Researcher: The target is a C39 family peptidase from Lactobacillales, or possibly one domain of it, and the binder is an 85-residue minibinder.

Target sequence: MTRLYNKYVNWHHYTLDQNEKNVISKQGWKIEGTGWYAMPNSAPNPTPAPAPSNEKVLNVPVIWQGNTMLCEGASLLEGLHYKGVATNQNLTSFVNYMPRANDNNPYHGYSGEWRYNVNGTYQGMMPDPVVKWAKNVGGNAVNITGSGTNGIKNEIRNGNPVVTWITYNYASPQFKQMPWGRAVWNGHVVLVDGFKNGAYHVVDPVFGAKWINASTYERAFNVTGMAVAVR

Starting binder sequence: DLSIEDSRVLSLAMSEEAKRRMREKLAQGGDVSERDRQRIVKSVQALFDGEEFDPDDLGTDDMDPDSLQQFMFLHRGVMQVYHEQ

What is the site like?

Modeller: It is mostly loops, with target residues W64 to M69, R115 to Q123, Y168 to Q174, W185, N186 and V206, plus F207 in a strand. The binder's helix 3 makes most of the starting contacts. All structures and changes in binding here come from computation, not measurement.

Researcher: Each variant is compared with the parent, the best design so far. What does R76I do, in helix 3?

Modeller: It ranks better and becomes the parent. Arginine hydrogen-bonds to the target's T68 backbone and rests against Y168 and V206. Isoleucine gives up the bond but keeps both neighbours, and the pose shifts, bringing binder F73 against target N67. A compact hydrophobic side chain probably suits this aromatic and aliphatic patch better than a long charged one.

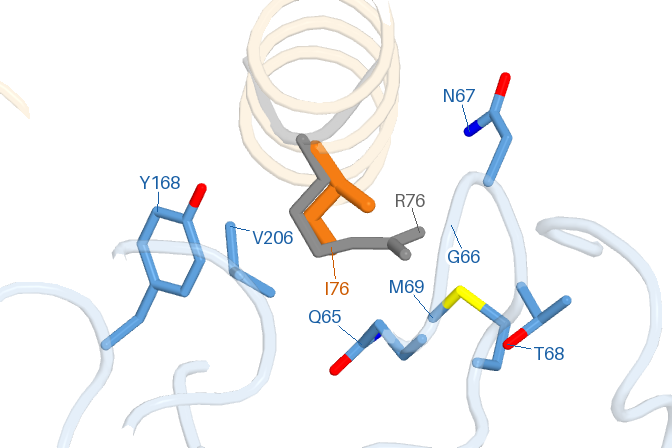
R76I beside target T68, Y168 and V206, with the old side chain gray, the new one orange and target residues blue. In every panel, a dashed line is a polar contact in that particular model; the text follows the consensus of the predictions, so the two can differ.

Researcher: And S7N+D61E, in helix 1 and a loop?

Modeller: Predicted affinity increases, so both are carried forward. Position 7 has no steady target contact either way. D61 grazes target A171, S172 and Q174, and E61 only Q174. In the shifted pose, binder P65 and L68 settle against target W185, and D66 against N119. The benefit may be indirect, and neither mutation can take the credit alone.

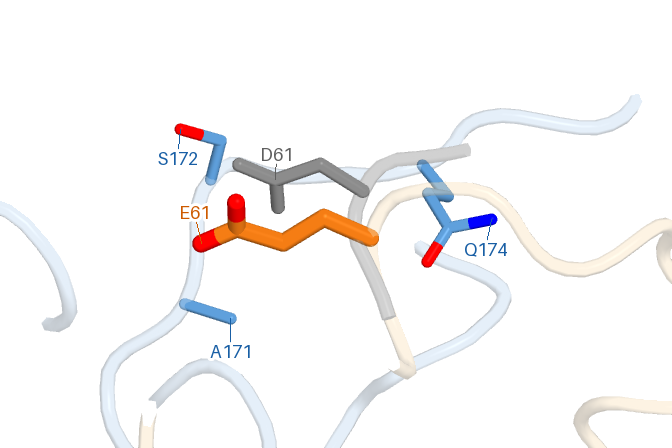
D61E with target A171, S172 and Q174.

Researcher: What about A46M+E61D, which restores that aspartate?

Modeller: The ranking is about level, and the parent stays. Position 46, in helix 2, remains off the interface, while D61 recovers its light contacts. Binder M63 loses a backbone hydrogen bond to target Q174, and L68 leaves W185. Glutamate at 61 seems dispensable, unless M46 is compensating.

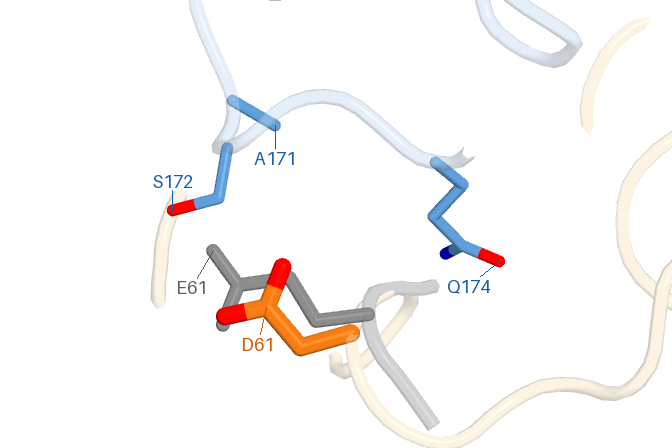
E61D with target A171, S172 and Q174.

Researcher: How does D66Q fare, near the start of helix 3?

Modeller: It ranks far worse. Aspartate lies against target N119, whereas glutamine bonds to it through the backbone. The pose moves, separating binder L68 from target W185 and binder F73 from N67 and T68. Aspartate often stabilises the first turn of a helix, so it may help position this one.

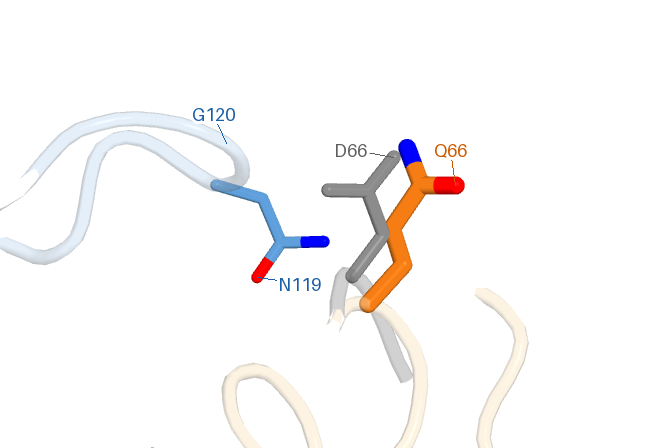
D66Q near target N119 and G120.

Researcher: What comes of L58V+F73W, in a loop and helix 3?

Modeller: Predicted affinity decreases. Position 58 brushes target N169 before and after, and tryptophan meets the same target residues as phenylalanine: N67, T68, M69, Y116 and N117. The pose shifts and binder F53 gains contact with N169, but the contacts don't explain the decline.

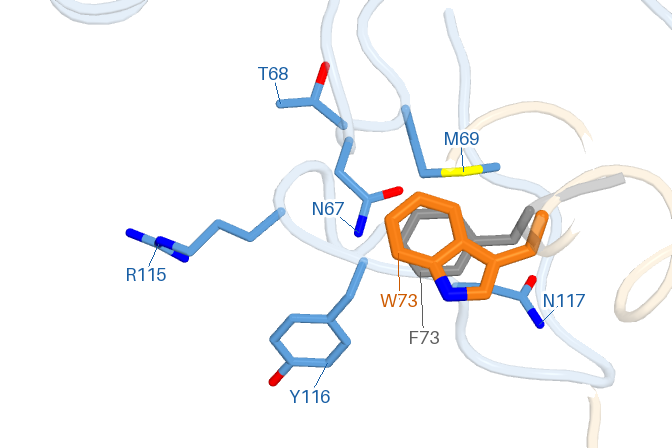
F73W among target N67, T68, M69, Y116 and N117.

Researcher: And the loop mutation D54E?

Modeller: It makes little difference to the ranking. Aspartate skims target R3 and glutamate skims N169, while binder P55 gains contact with T216. Such a peripheral position appears to accept either acid.

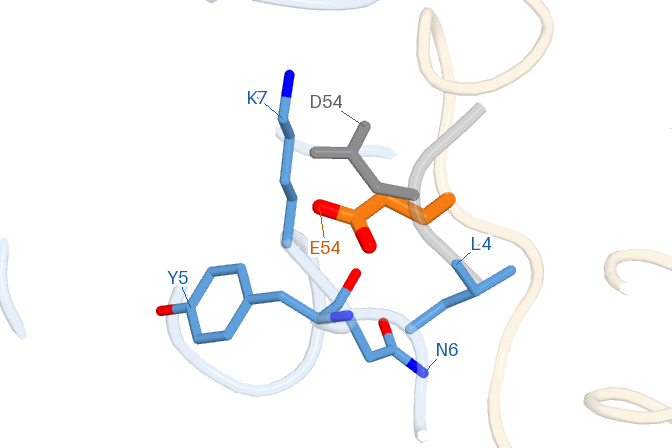
D54E near target L4 to K7, with the old binder overlaid on the new pose.

Researcher: What happens with H83R, at the far end of helix 3?

Modeller: This variant ranks worse. Histidine sits against target W64 and hydrogen-bonds to the V206 backbone. Arginine keeps only the W64 contact, and a new bond from binder Q80 to the target's N67 backbone evidently doesn't compensate. The short ring probably places its donor where the longer arginine cannot.

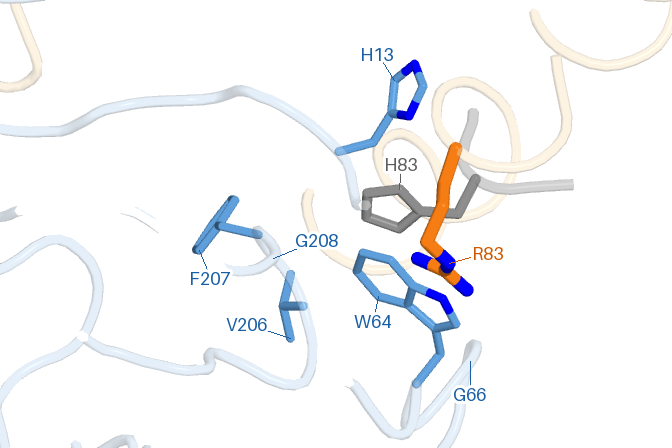
H83R with target W64, V206 and F207.

Researcher: How about E51Q+M79Y?

Modeller: Predicted affinity decreases sharply, and the binder can no longer be placed reliably. In the parent, loop residue E51 has no steady target contact, while M79 in helix 3 lies against target V206 and F207. A rigid tyrosine may not fit where flexible methionine does, though the two mutations aren't separated.

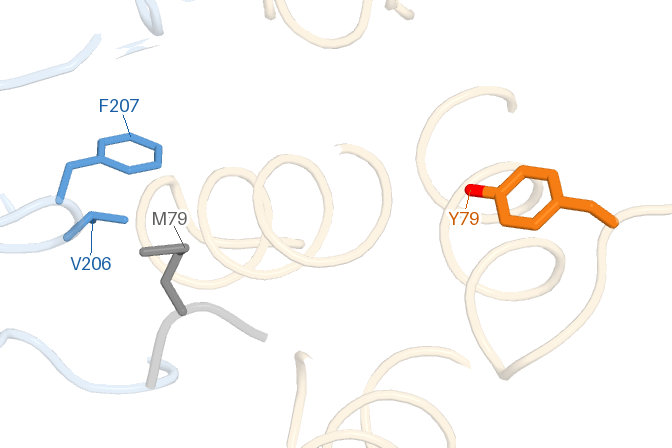
M79Y by target V206 and F207, with the variant overlaid on the parent's pose.

Researcher: What does E52Q+G77L give?

Modeller: A worse rank. Loop residue 52 keeps its contact with target N6 and adds Y5. In helix 3, glycine hardly reaches target N67, but leucine presses against it, while binder F73 loses N67 and L68 loses W185. Leucine may crowd out a more useful contact, although E52Q could contribute.

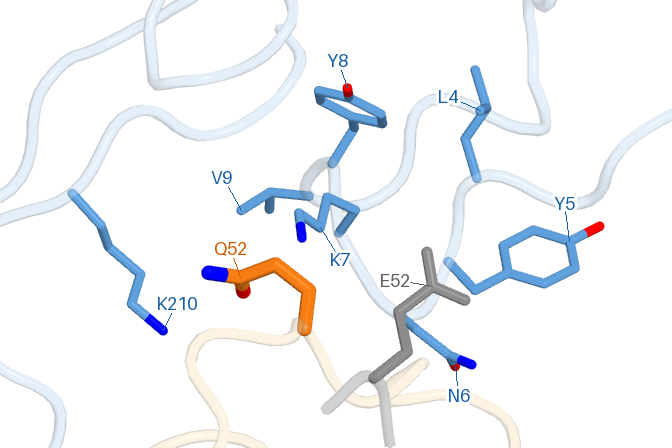
E52Q beside target Y5 and N6.

Researcher: And F73Y?

Modeller: Predicted affinity is essentially unchanged. Tyrosine keeps the contacts with target N67, M69, Y116 and N117, drops T68, and hydrogen-bonds to N67 and its backbone as the pose shifts. The new bonds may only repay the cost of taking a polar group out of water.

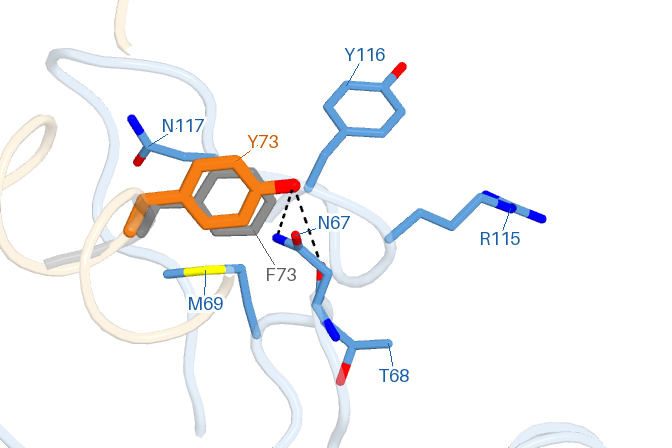
F73Y with target N67, M69, Y116 and N117.

Researcher: What about F73W by itself?

Modeller: It ranks about the same as the parent, which is kept. The larger ring has the same target neighbours as phenylalanine. Binder Q80 gains target N67, while L68 loses W185. This spot seems to accept all three aromatics, so the decline with L58V+F73W probably comes from L58V or the combination.

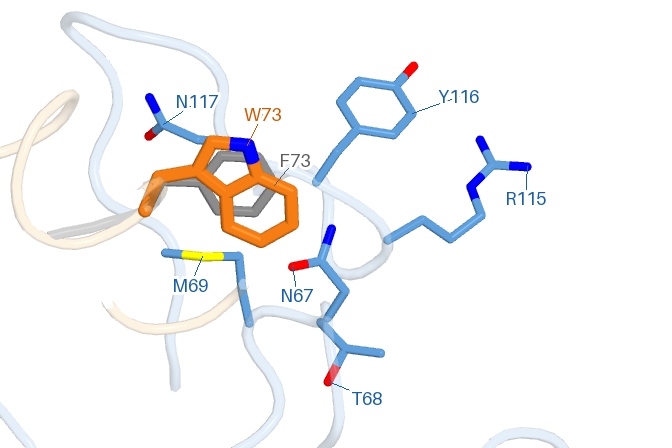
F73W by target N67 to M69, Y116 and N117, with the old binder overlaid on the new pose.

Researcher: How does L47K+E52M+E61L turn out?

Modeller: Far worse in rank, with no dependable placement on the target. In the parent, L47 in helix 2 is off the interface, E52 touches target N6, and E61 grazes Q174. Lysine could disturb the binder's own packing, and losing two acids changes its loop surface, but no single cause can be picked out.

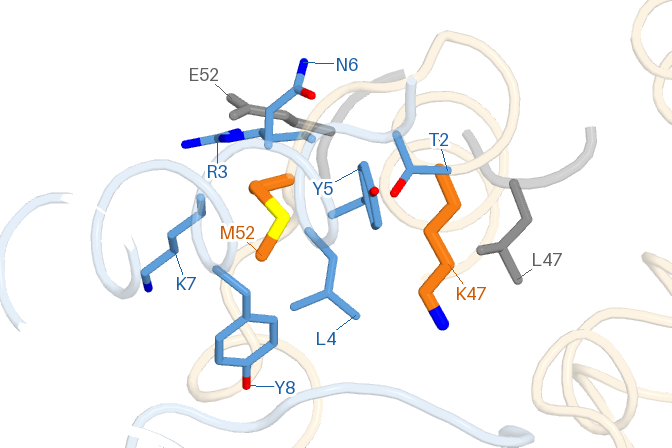
E52M and L47K near target T2 to Y8, with the variant overlaid on the parent's pose.

Researcher: And K25P, in helix 1?

Modeller: There is a decrease in predicted affinity. Lysine just reaches target N67, and proline has no steady contact. The pose shifts and binder F73 loses target T68. Proline lacks the backbone NH that a helix needs, so distortion is a likelier cause than losing that faint contact.

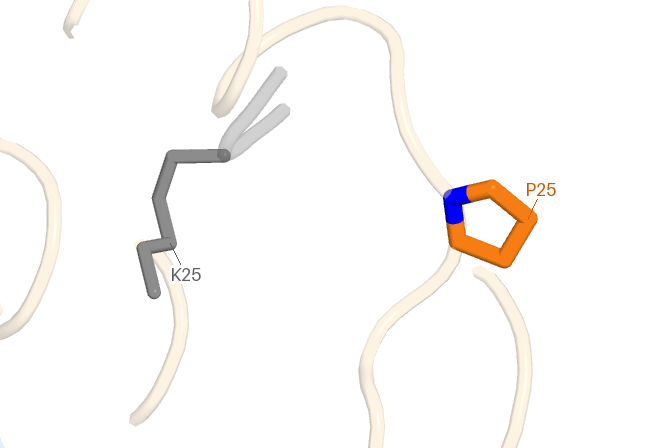
K25P, with the old binder overlaid on the new pose and no target residue close enough to draw.

Researcher: What is the effect of G50M+I76A?

Modeller: The pair ranks worse. Loop position 50 stays clear of the target. Alanine at 76 keeps target V206 and picks up Q65, but loses Y168. In the altered pose, binder L68 also leaves target Q174 and W185. Alanine may be too small for this patch, though replacing a flexible loop glycine could matter too.

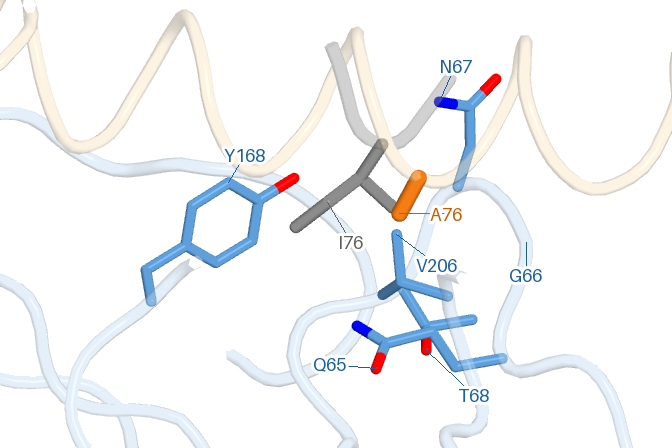
I76A with target Q65, Y168 and V206.

Researcher: And Q69R, in helix 3?

Modeller: Predicted affinity holds about steady. Glutamine lies against target N119 and W185 and hydrogen-bonds to the G120 and T121 backbones. Arginine keeps the W185 contact and bonds to its backbone instead, while binder D66 takes up a bond to G120. One polar network appears to substitute for another.

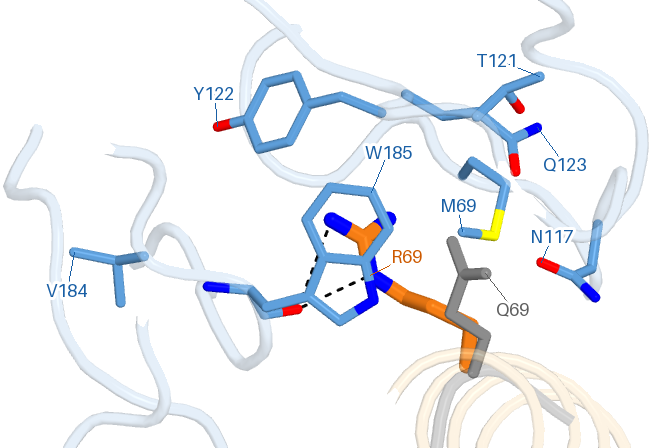
Q69R with target N117, T121, Q123 and W185.

Researcher: What does S15A+D49Y+G59D do?

Modeller: It ranks better and is the new parent. None of the old residues contacts the target steadily. Now A15 in helix 1 grazes target N67, Y49 in helix 2 grazes N119, and loop residue D59 stays clear. The pose shifts so that helix 1 engages: binder R8 and L12 meet target Y116, and S11 hydrogen-bonds to the N117 backbone. That added surface probably outweighs the losses, which include binder L68's contact with target W185 and P65's bond to it.

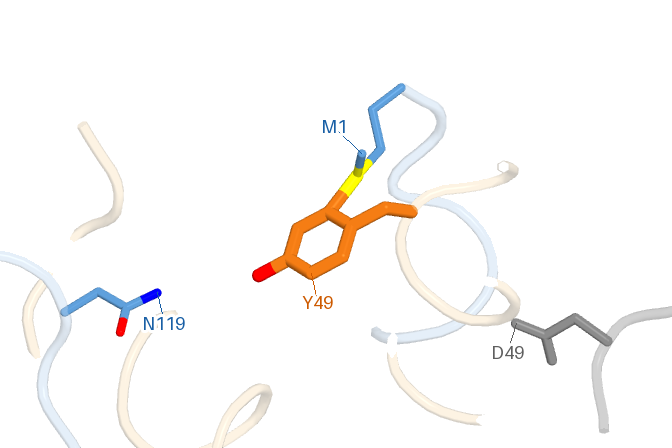
D49Y with target M1 and N119, with the old binder overlaid on the new pose.

Researcher: And Y49D, reversing just one of those?

Modeller: Predicted affinity decreases, so tyrosine stays. Aspartate loses the light contact with target N119. Binder P65 and L68 regain their interactions with target W185, but R8, S11 and L12 lose theirs with Y116 and N117. Y49 therefore matters in this background, apparently by favoring the pose that engages helix 1.

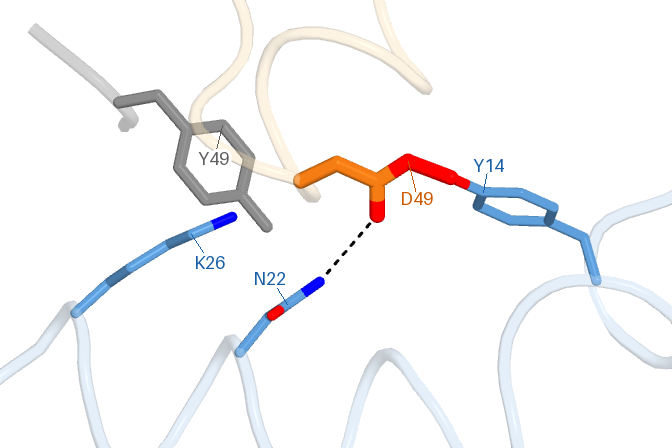
Y49D with target Y14, N22 and K26, with the old binder overlaid on the new pose.

Researcher: Which design is best overall?

Modeller: The one carrying S7N+S15A+D49Y+G59D+D61E+R76I. It ranks far better than the start, and its interface is predicted with confidence.

Final binder sequence: DLSIEDNRVLSLAMAEEAKRRMREKLAQGGDVSERDRQRIVKSVQALFYGEEFDPDDLDTEDMDPDSLQQFMFLHIGVMQVYHEQ

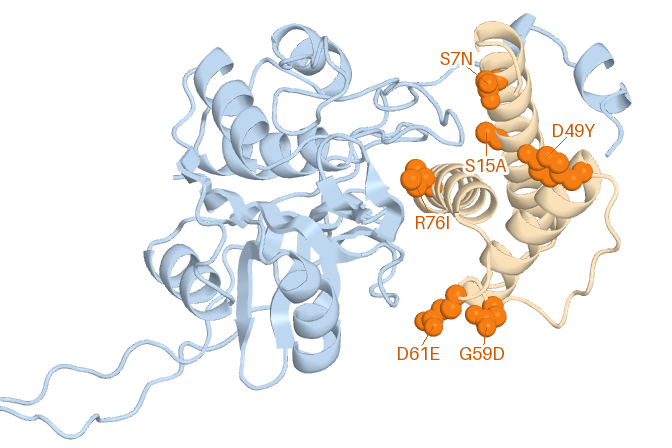
The final complex, with the target pale blue, the binder pale orange and side chains that differ from the start as orange spheres.

Researcher: So what does this target want from a binder?

Modeller: The predictions favor a helix 3 with a hydrophobic face: L68 against target Q174 and N186, M72 against Y168, isoleucine at 76 between Y168 and V206, and M79 against V206 and F207. Position 73 takes any of the three aromatics tried, beside target M69 and Y116.

Around that face, they favor aspartate at 66, a long hydrogen-bond donor such as glutamine or arginine at 69, and histidine at 83 reaching the target's V206 backbone. Binder H75 also bonds to target Y168. Tyrosine at 49 seems to help helix 1 cover target Y116 and N117.

They argue against glutamine at 66, arginine at 76 or 83, and proline at 25. Alanine at 76, leucine at 77, tyrosine at 79 and valine at 58 are also suspect, though each appears only alongside another mutation.